The target is phosphomannomutase from an Anaerolineae bacterium, possibly a single domain of it.

Target sequence: MWVEINEYSINVNKINALSAYSKYGDYQHNRDKLCYYIYVLLDGGRLDIEFETEEQCKTEIGRIKAEVSKALG

Starting nanobody, numbered sequentially rather than by an antibody scheme: QVQLQESGGGLVQPGGSLRLSCAASGDIIAIQRAGWYRQAPGHQRELVAVKRGAFTADYTESVKGRFTISRDNARKMVYLQMNSLKPEDTAVYYCNARILIERGGRYSNEDYWGQGTQVTVSS

A model of the two together, with the target as the first chain:
């Protein structure tokens, strides 16, 4: 069972946690700019995905959650 | 087996430009972070640029405004555009990436290095 996250195919059974968070950007790019992330904790590893807007991040994590629910169903 | 392969190095005059490429191959799940390091003779290897996300990048002070790191995730490529090159930029440039792979039925984040490509800036 696979879910597409960006261009990556991730095994649904290996997803331990899925979360969205925000933080201010790095000191070289708009360090006062709030950036948005999806954190995917995997069995043995992790993946963080950066988004420029809250809307993009909310849309993507909603899609991922729906795909994971459907695959586990 | 994951491998990183640099290309695009060479000899160029001061003020010139080069574009380094790093091709990632193998059973790669995702490239989490990618960067470029360089090492001149008699010096320690130093960070040049790192791409930490789709939008964020970090550069060592001496290359800011002259170098640009970029990625093409579909092609699994990392690039370093080097403009306004100076003799002080002469070094072997190494690609480095933290890559998500599958190992033994589990995921793992692991670091990989390329073999290096020589950049020489000389009159």
């Amino acid at each position: 069972m696979w879910v597409e996250i960006n261009e990556y195919s991730i095994n649904v059974n290996k997803i331990n946690a899925l979360s969205a968070y925000s933080k201010y950007g790095d000191y070289q790019h708009n360090r006062d700019k709030l950036c948005y992330y999806i954190y995917v904790l995997l069995d043995g590893g992790r993946l963080d995905i950066e988004f420029e807007t809250e809307e993009q991040c909310k849309t993507e994590i909603g899609r991922i959650k729906a795909e994971v629910s459907k695959a586990l169903g | 087996q994951v491998q990183l392969q640099e290309s695009g190095g060479g000899l160029v005059q001061p003020g010139g430009s080069l574009r380094l490429s790093c091709a990632a191959s193998g059973d790669i799940i995702a490239i989490q972070r990618a960067g470029w390091y360089r090492q001149a003779p008699g010096h320690q290897r130093e960070l040049v640029a790192v791409k930490r996300g789709a939008f964020t990048a970090d550069y060592t002070e001496s290359v800011k405004g002259r170098f640009t790191i970029s990625r093409d995730n579909a092609r699994k490529m990392v690039y370093l555009q080097m403009n306004s090159l100076k003799p002080e930029d002469t070094a072997v440039y190494y690609c480095n990436a933290r890559i998500l792979i599958e190992r033994g039925g589990r995921y793992s984040n692991e670091d990989y290095w390329g073999q290096g490509t020589q950049v020489t800036v000389s009159s």

Every structure and binding outcome here comes from prediction, and none from experiment.

## Step 1: position 54

What does A54→F, which puts an aromatic ring into the binder's CDR2, do to the design?

Result: It ranks worse, and the starting design stays. A54 hydrogen-bonds through its backbone to target E50, whereas the variant cannot be placed on the target with confidence. The rigid ring may be hard to fit beside that bond.

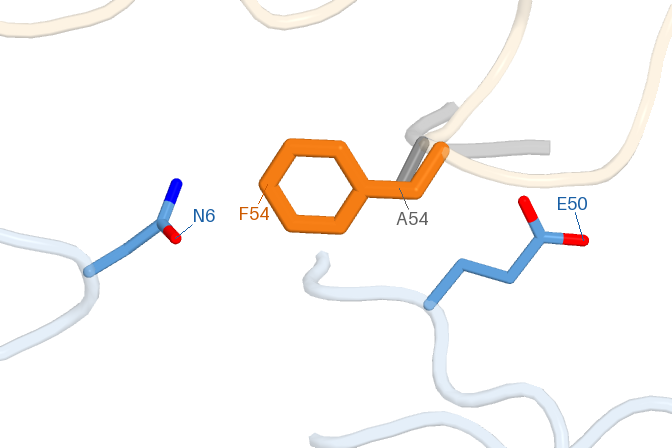
A54→F near target N6 and E50, with the old side chain gray, the new one orange and target residues blue. Here and below, any dashes link polar atoms that lie close in one sampled model; the text follows the consensus of the predictions, so the two can differ.

## Step 2: positions 54 and 107

How does A54→L + Y107→F, in CDR2 and CDR3, compare with the start?

Result: The ranking is essentially unchanged, and neither mutation is kept. L54 preserves the backbone bond to target E50. F107 loses tyrosine's hydrogen bond to the backbone of target N11, but still lies against target K14 and L42 and adds packing on D43. Binder I31 and Q32 gain contacts with target Y8 and L47, while binder G105 lets go of target K14, so gains and losses may cancel.

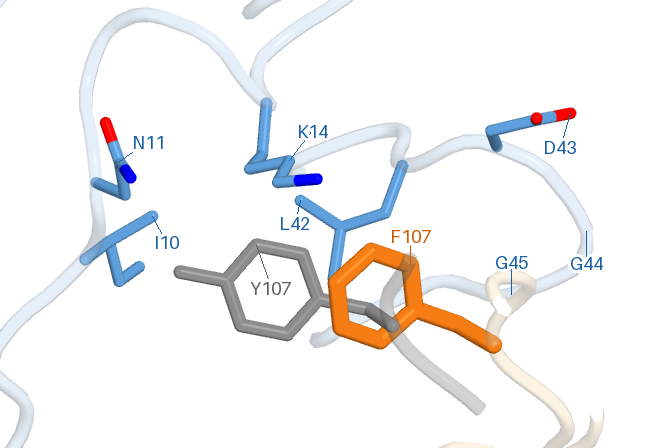
Y107→F among target N11, K14, L42 and D43.

## Step 3: positions 29 and 106

What follows from I29→T + R106→Y, in CDR1 and CDR3?

Result: The design ranks far worse, so the start stands. Binder I29 only grazes target Y8, S9 and I10, but R106 packs against target D43 and forms a salt bridge with it. The variant has no reliable binding pose. Losing the charge pair is a plausible cause, though this step cannot separate the mutations.

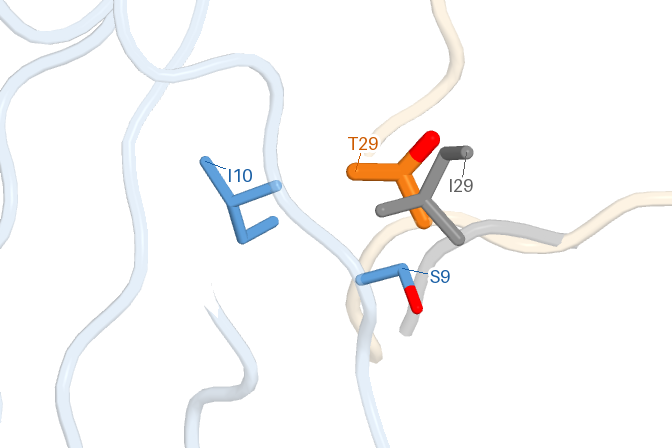
I29→T near target S9 and I10, with the variant laid onto the earlier design's pose.

## Step 4: positions 54 and 56

How does CDR2 respond to A54→V + T56→A?

Result: Binding is predicted to be much weaker, and both mutations are dropped. Binder A54 and T56 each make a backbone bond to target E50, and T56 also bonds to it through its side chain. The variant finds no dependable placement. Alanine lacks the hydroxyl, and valine branches close to the backbone, so either could unsettle this region.

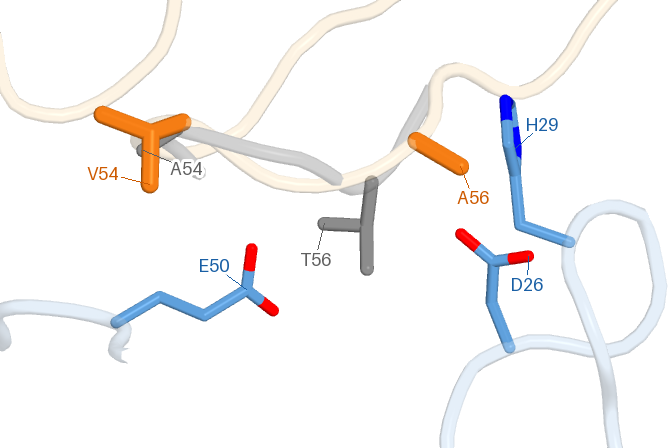
A54→V + T56→A near target D26, H29 and E50, with the variant laid onto the earlier design's pose.

## Step 5: positions 52 and 57

What happens when R52→A + A57→E makes CDR2 more negative?

Result: The modelled interface improves, and this becomes the best design so far. Binder R52 only brushes target D26, whereas A52 packs against target Y27. Binder A57 hardly reaches target H29, whereas E57 makes a backbone hydrogen bond to it. Binder T56 also gains a bond to target N30, and Q32 rests on target L47. Removing the long arginine may let the loop settle closer, but the credit belongs to the pair.

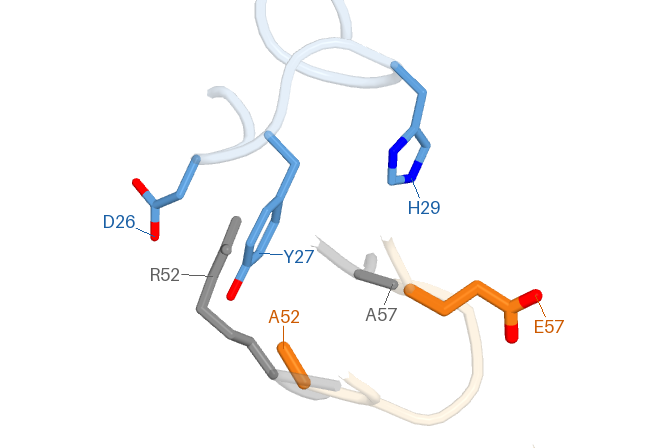
R52→A + A57→E beside target D26, Y27 and H29.

## Step 6: positions 29 and 54

Where do the polar replacements I29→D + A54→S leave the design?

Result: It is inferior by the score, and the step 5 design remains. Binder S54 keeps the backbone bond to target E50. Binder D29 still grazes target Y8, but no longer S9 or I10. Such small contact changes do not explain the decline.

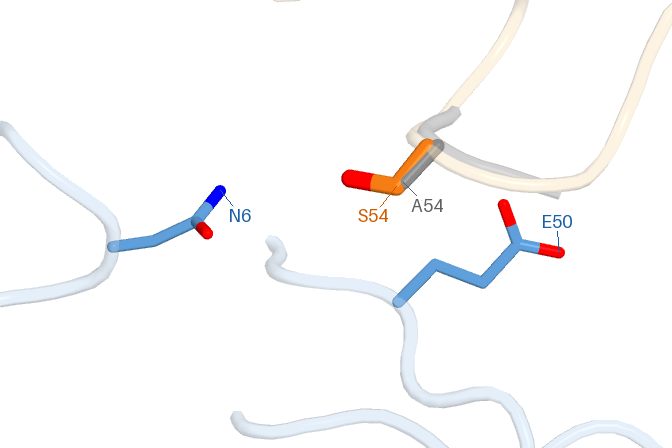
A54→S near target N6 and E50.

## Step 7: positions 30 and 108

What comes of the larger side chains in A30→I + S108→N, in CDR1 and CDR3?

Result: The modelled interface deteriorates, and the pair is discarded. Binder I30 adds target L47 to the packing that alanine has with Y8, while N108, like serine, only skims target G44 and G45. However, binder T56 and Y107 lose their hydrogen bonds to target N30 and N11. Extra packing in one place may come at the cost of fit elsewhere.

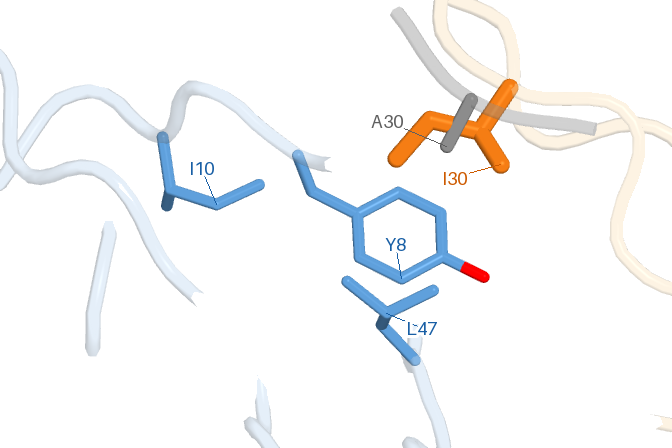
A30→I beside target Y8, I10 and L47.

## Step 8: position 106

What does R106→Y do on its own?

Result: The variant ranks worse, so arginine stays. Binder Y106 still packs against target D43, but a neutral ring cannot form the salt bridge. The bonds from binder T56 and Y107 to target N30 and N11 also disappear. This suggests that the positive charge matters beside the aspartate.

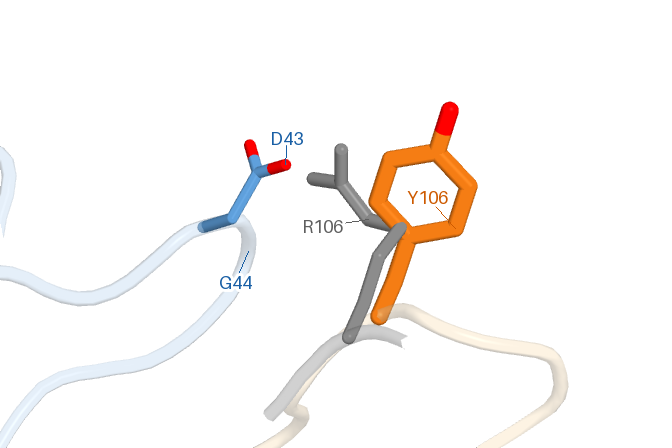
R106→Y next to target D43 and G44.

## Step 9: position 98

How does the charge reversal R98→D, at the base of CDR3, fare?

Result: The design is predicted to bind more tightly and becomes the best so far. Neither arginine nor aspartate at binder position 98 has a lasting contact with the target, although nearby L100 gains packing against target L47. The effect is probably indirect, perhaps through the shape of the loop.

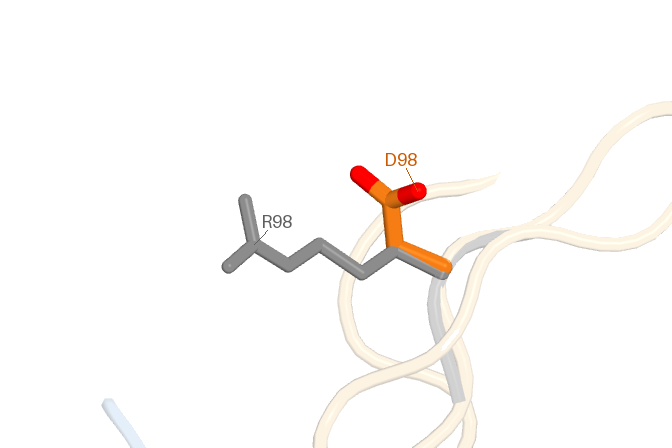
R98→D, with no target residue close enough to be drawn.

## Step 10: positions 54 and 99

What is the effect of A54→L + I99→L, in CDR2 and CDR3?

Result: This design is superior by the score, and both mutations carry forward. Binder L54 keeps the backbone bond to target E50 and reaches target N6, while position 99 makes no stable contact before or after. Binder I31 and Q32 gain hydrogen bonds to target Y8 and the R46 backbone, and framework R71 gains a salt bridge to target E7. Binder G105 and Y107 give up their bonds to target K14 and N11.

Leucine may fit where phenylalanine does not because it is more flexible. Still, A54→L is part of an even result in step 2, so it cannot take the credit alone.

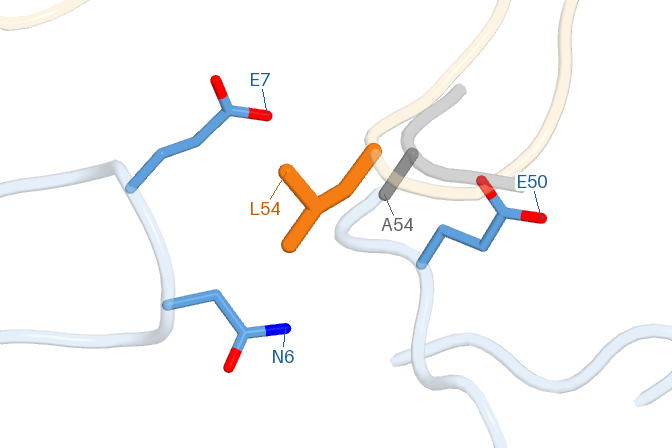
A54→L beside target N6, E7 and E50.

## Step 11: positions 58 and 109

How does the design take D58→E + N109→A, in CDR2 and CDR3?

Result: It ranks much worse, leaving the step 10 design in place. Binder E58 packs against target Y27 just as aspartate does. Binder N109 hydrogen-bonds to the backbone of target R46, but A109 cannot and merely brushes G44. Binder Y107 also stops packing on target D43. The missing amide is the likelier cause, though the mutations come together.

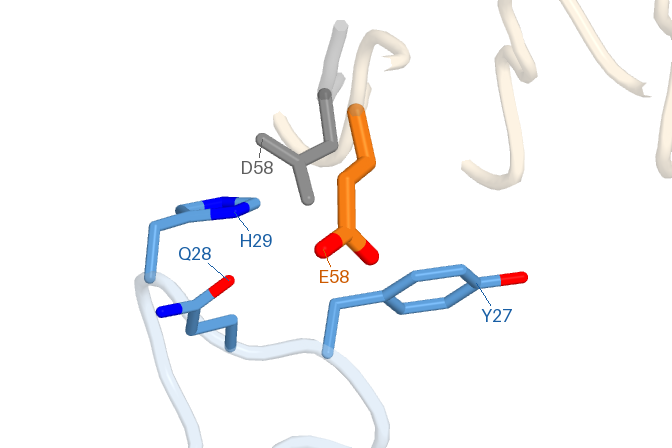
D58→E near target Y27, Q28 and H29.

## Step 12: positions 57 and 106

What happens with the acidic replacements E57→D + R106→E?

Result: The modelled interface deteriorates sharply, and neither is kept. Binder D57 retains the backbone bond to target H29. Binder E106, however, scarcely meets target D43, against which arginine packs, and repulsion between the acids is a reasonable inference. Binder Q32, L100 and Y107 also lose contacts along the target's D43 to R46 stretch.

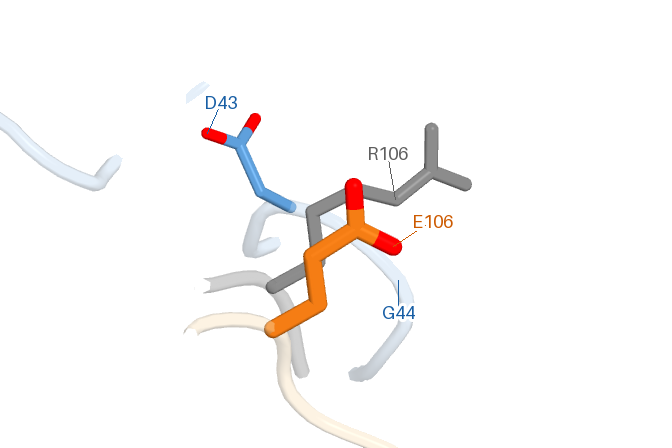
R106→E next to target D43 and G44.

## Step 13: position 100

How does L100→Y, from an aliphatic to an aromatic side chain in CDR3, turn out?

Result: The variant is far inferior by the score, so leucine stays. Binder L100 lies against target G45 and L47, whereas Y100 lies against L42 and G45. Binder I31 loses its backbone bond to target Y8, and R106 its packing on target D43. The larger ring probably fits this nonpolar patch poorly and displaces its neighbours.

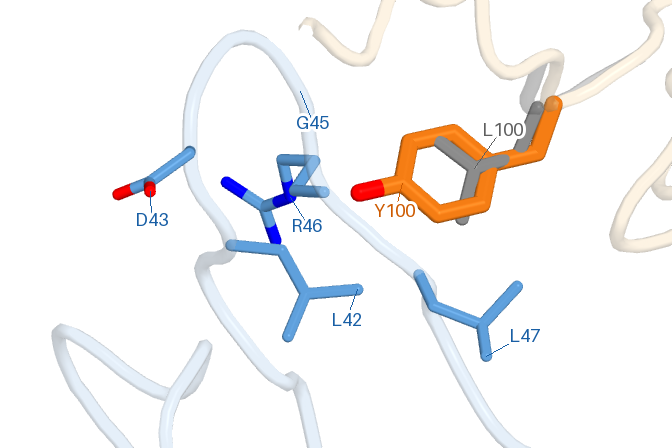
L100→Y among target L42, G45 and L47.

## Step 14: position 55

What does the added hydroxyl of F55→Y do in CDR2?

Result: The ranking holds about level, and phenylalanine is retained. Either ring packs along target E50, F51 and E52, with the same backbone bond to E50. Binder E57 loses its bond to target H29, at no evident cost overall. The ring seems to do the work, with the hydroxyl adding little.

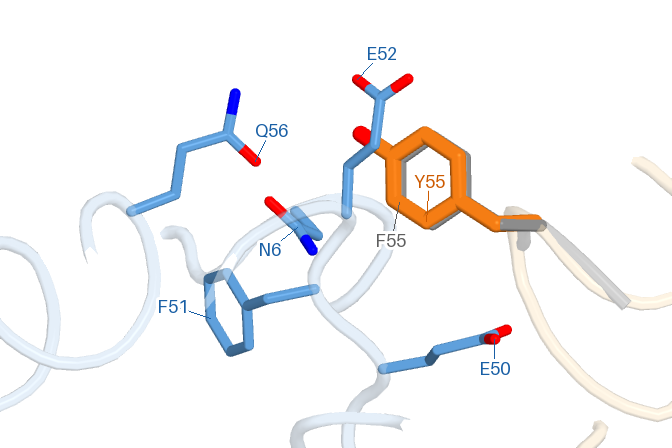
F55→Y alongside target E50, F51 and E52.

## Step 15: position 109

What follows when N109→M replaces an amide with a longer nonpolar side chain?

Result: The design is predicted to bind far more weakly, and asparagine stays. The hydrogen bond to the backbone of target R46 vanishes, and binder M109 only skims target G44, R46 and L47. Binder Q32, L100 and Y107 lose contacts nearby, although G105 regains its bond to target K14. Together with step 11, this suggests that the exposed target backbone needs a polar partner.

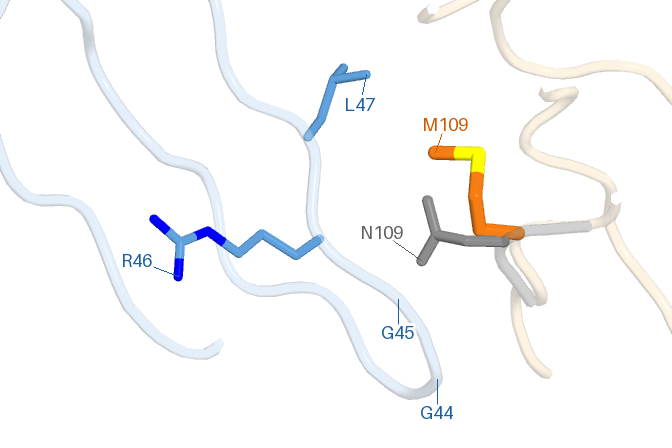
N109→M near target G44, G45, R46 and L47.

## Step 16: positions 107 and 111

How does CDR3 respond to Y107→F + D111→N?

Result: The design ranks better and becomes the best so far. Binder F107 keeps tyrosine's packing on target K14, L42 and D43 and its backbone pairing with D43. The hydroxyl's bond to target N11 has been absent since step 10, so removing it may cost little. Binder position 111 has no lasting target contact in either form, and Q32 loses its bond to target R46. The contacts do not account for the gain, and neither mutation is tested alone.

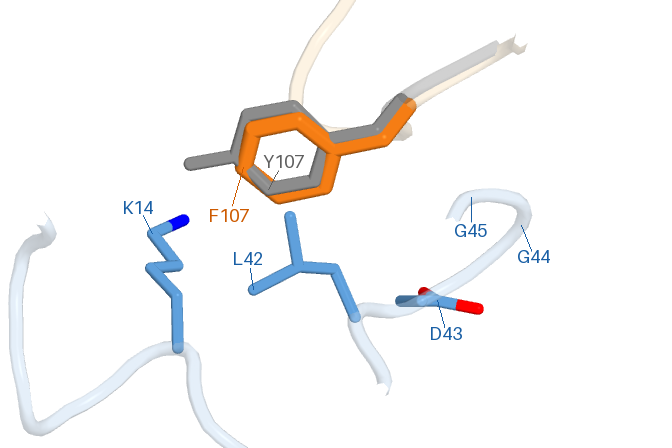
Y107→F among target K14, L42 and D43.

## Step 17: positions 57 and 107

What does E57→N + F107→K, which makes the binder more positive, bring?

Result: The modelled interface deteriorates greatly, and both mutations are dropped. Binder N57 keeps the backbone bond to target H29. Binder K107 still packs on target L42 and D43, and its backbone pairs with G45 as well as D43. Yet it puts a positive charge close to target K14, where the ring packs, and repulsion is a likely cause of the decline. Binder R71 and N73 also lose contacts with target Y8, and L100 with target L42.

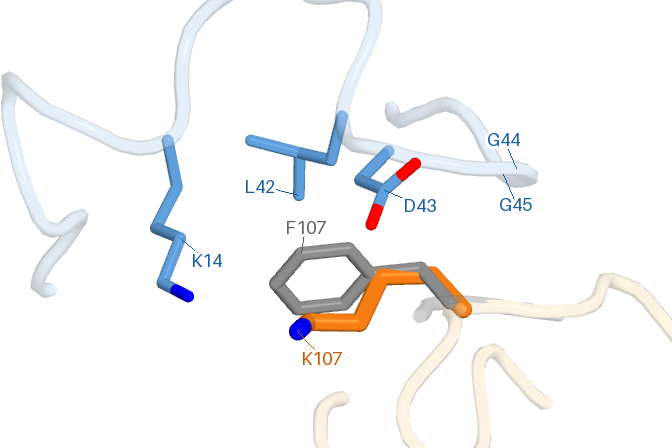
F107→K among target K14, L42, D43 and G45.

## What this target wants

The best design overall comes from step 16 and carries R52→A + A54→L + A57→E + R98→D + I99→L + Y107→F + D111→N. It ranks far better than the start, and its interface is predicted with confidence.

Final sequence: QVQLQESGGGLVQPGGSLRLSCAASGDIIAIQRAGWYRQAPGHQRELVAVKAGLFTEDYTESVKGRFTISRDNARKMVYLQMNSLKPEDTAVYYCNADLLIERGGRFSNENYWGQGTQVTVSS

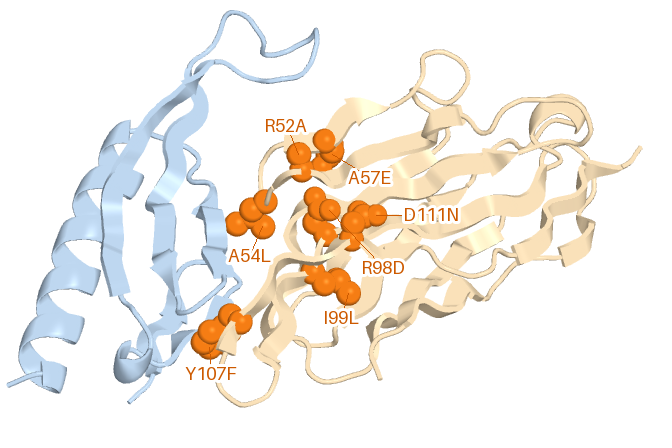
The final complex, with the target pale blue, the binder pale orange and side chains that differ from the start as orange spheres.

In CDR2, the predictions favor backbone bonds from binder positions 54 to 56 to target E50. Leucine suits 54, phenylalanine or tyrosine suits 55, and threonine at 56 adds a side-chain bond. Binder A52 and D58 rest against target Y27, with E57 bonding to target H29. Binder A30 and I31 meet target Y8, while framework R71 and N73 engage target E7 and Y8.

In CDR3, they favor leucine at 100 against target L42, G45 and L47, arginine at 106 beside target D43, an uncharged ring at 107 against target K14 and L42, and asparagine at 109 for the backbone of target R46. Aspartate at 98 is favored despite having no steady contact.

The predictions argue against phenylalanine at binder position 54, tyrosine at 100 or 106, and a nonpolar side chain at 109. On the evidence of paired mutations, they also discourage placing like charges next to target D43 or K14.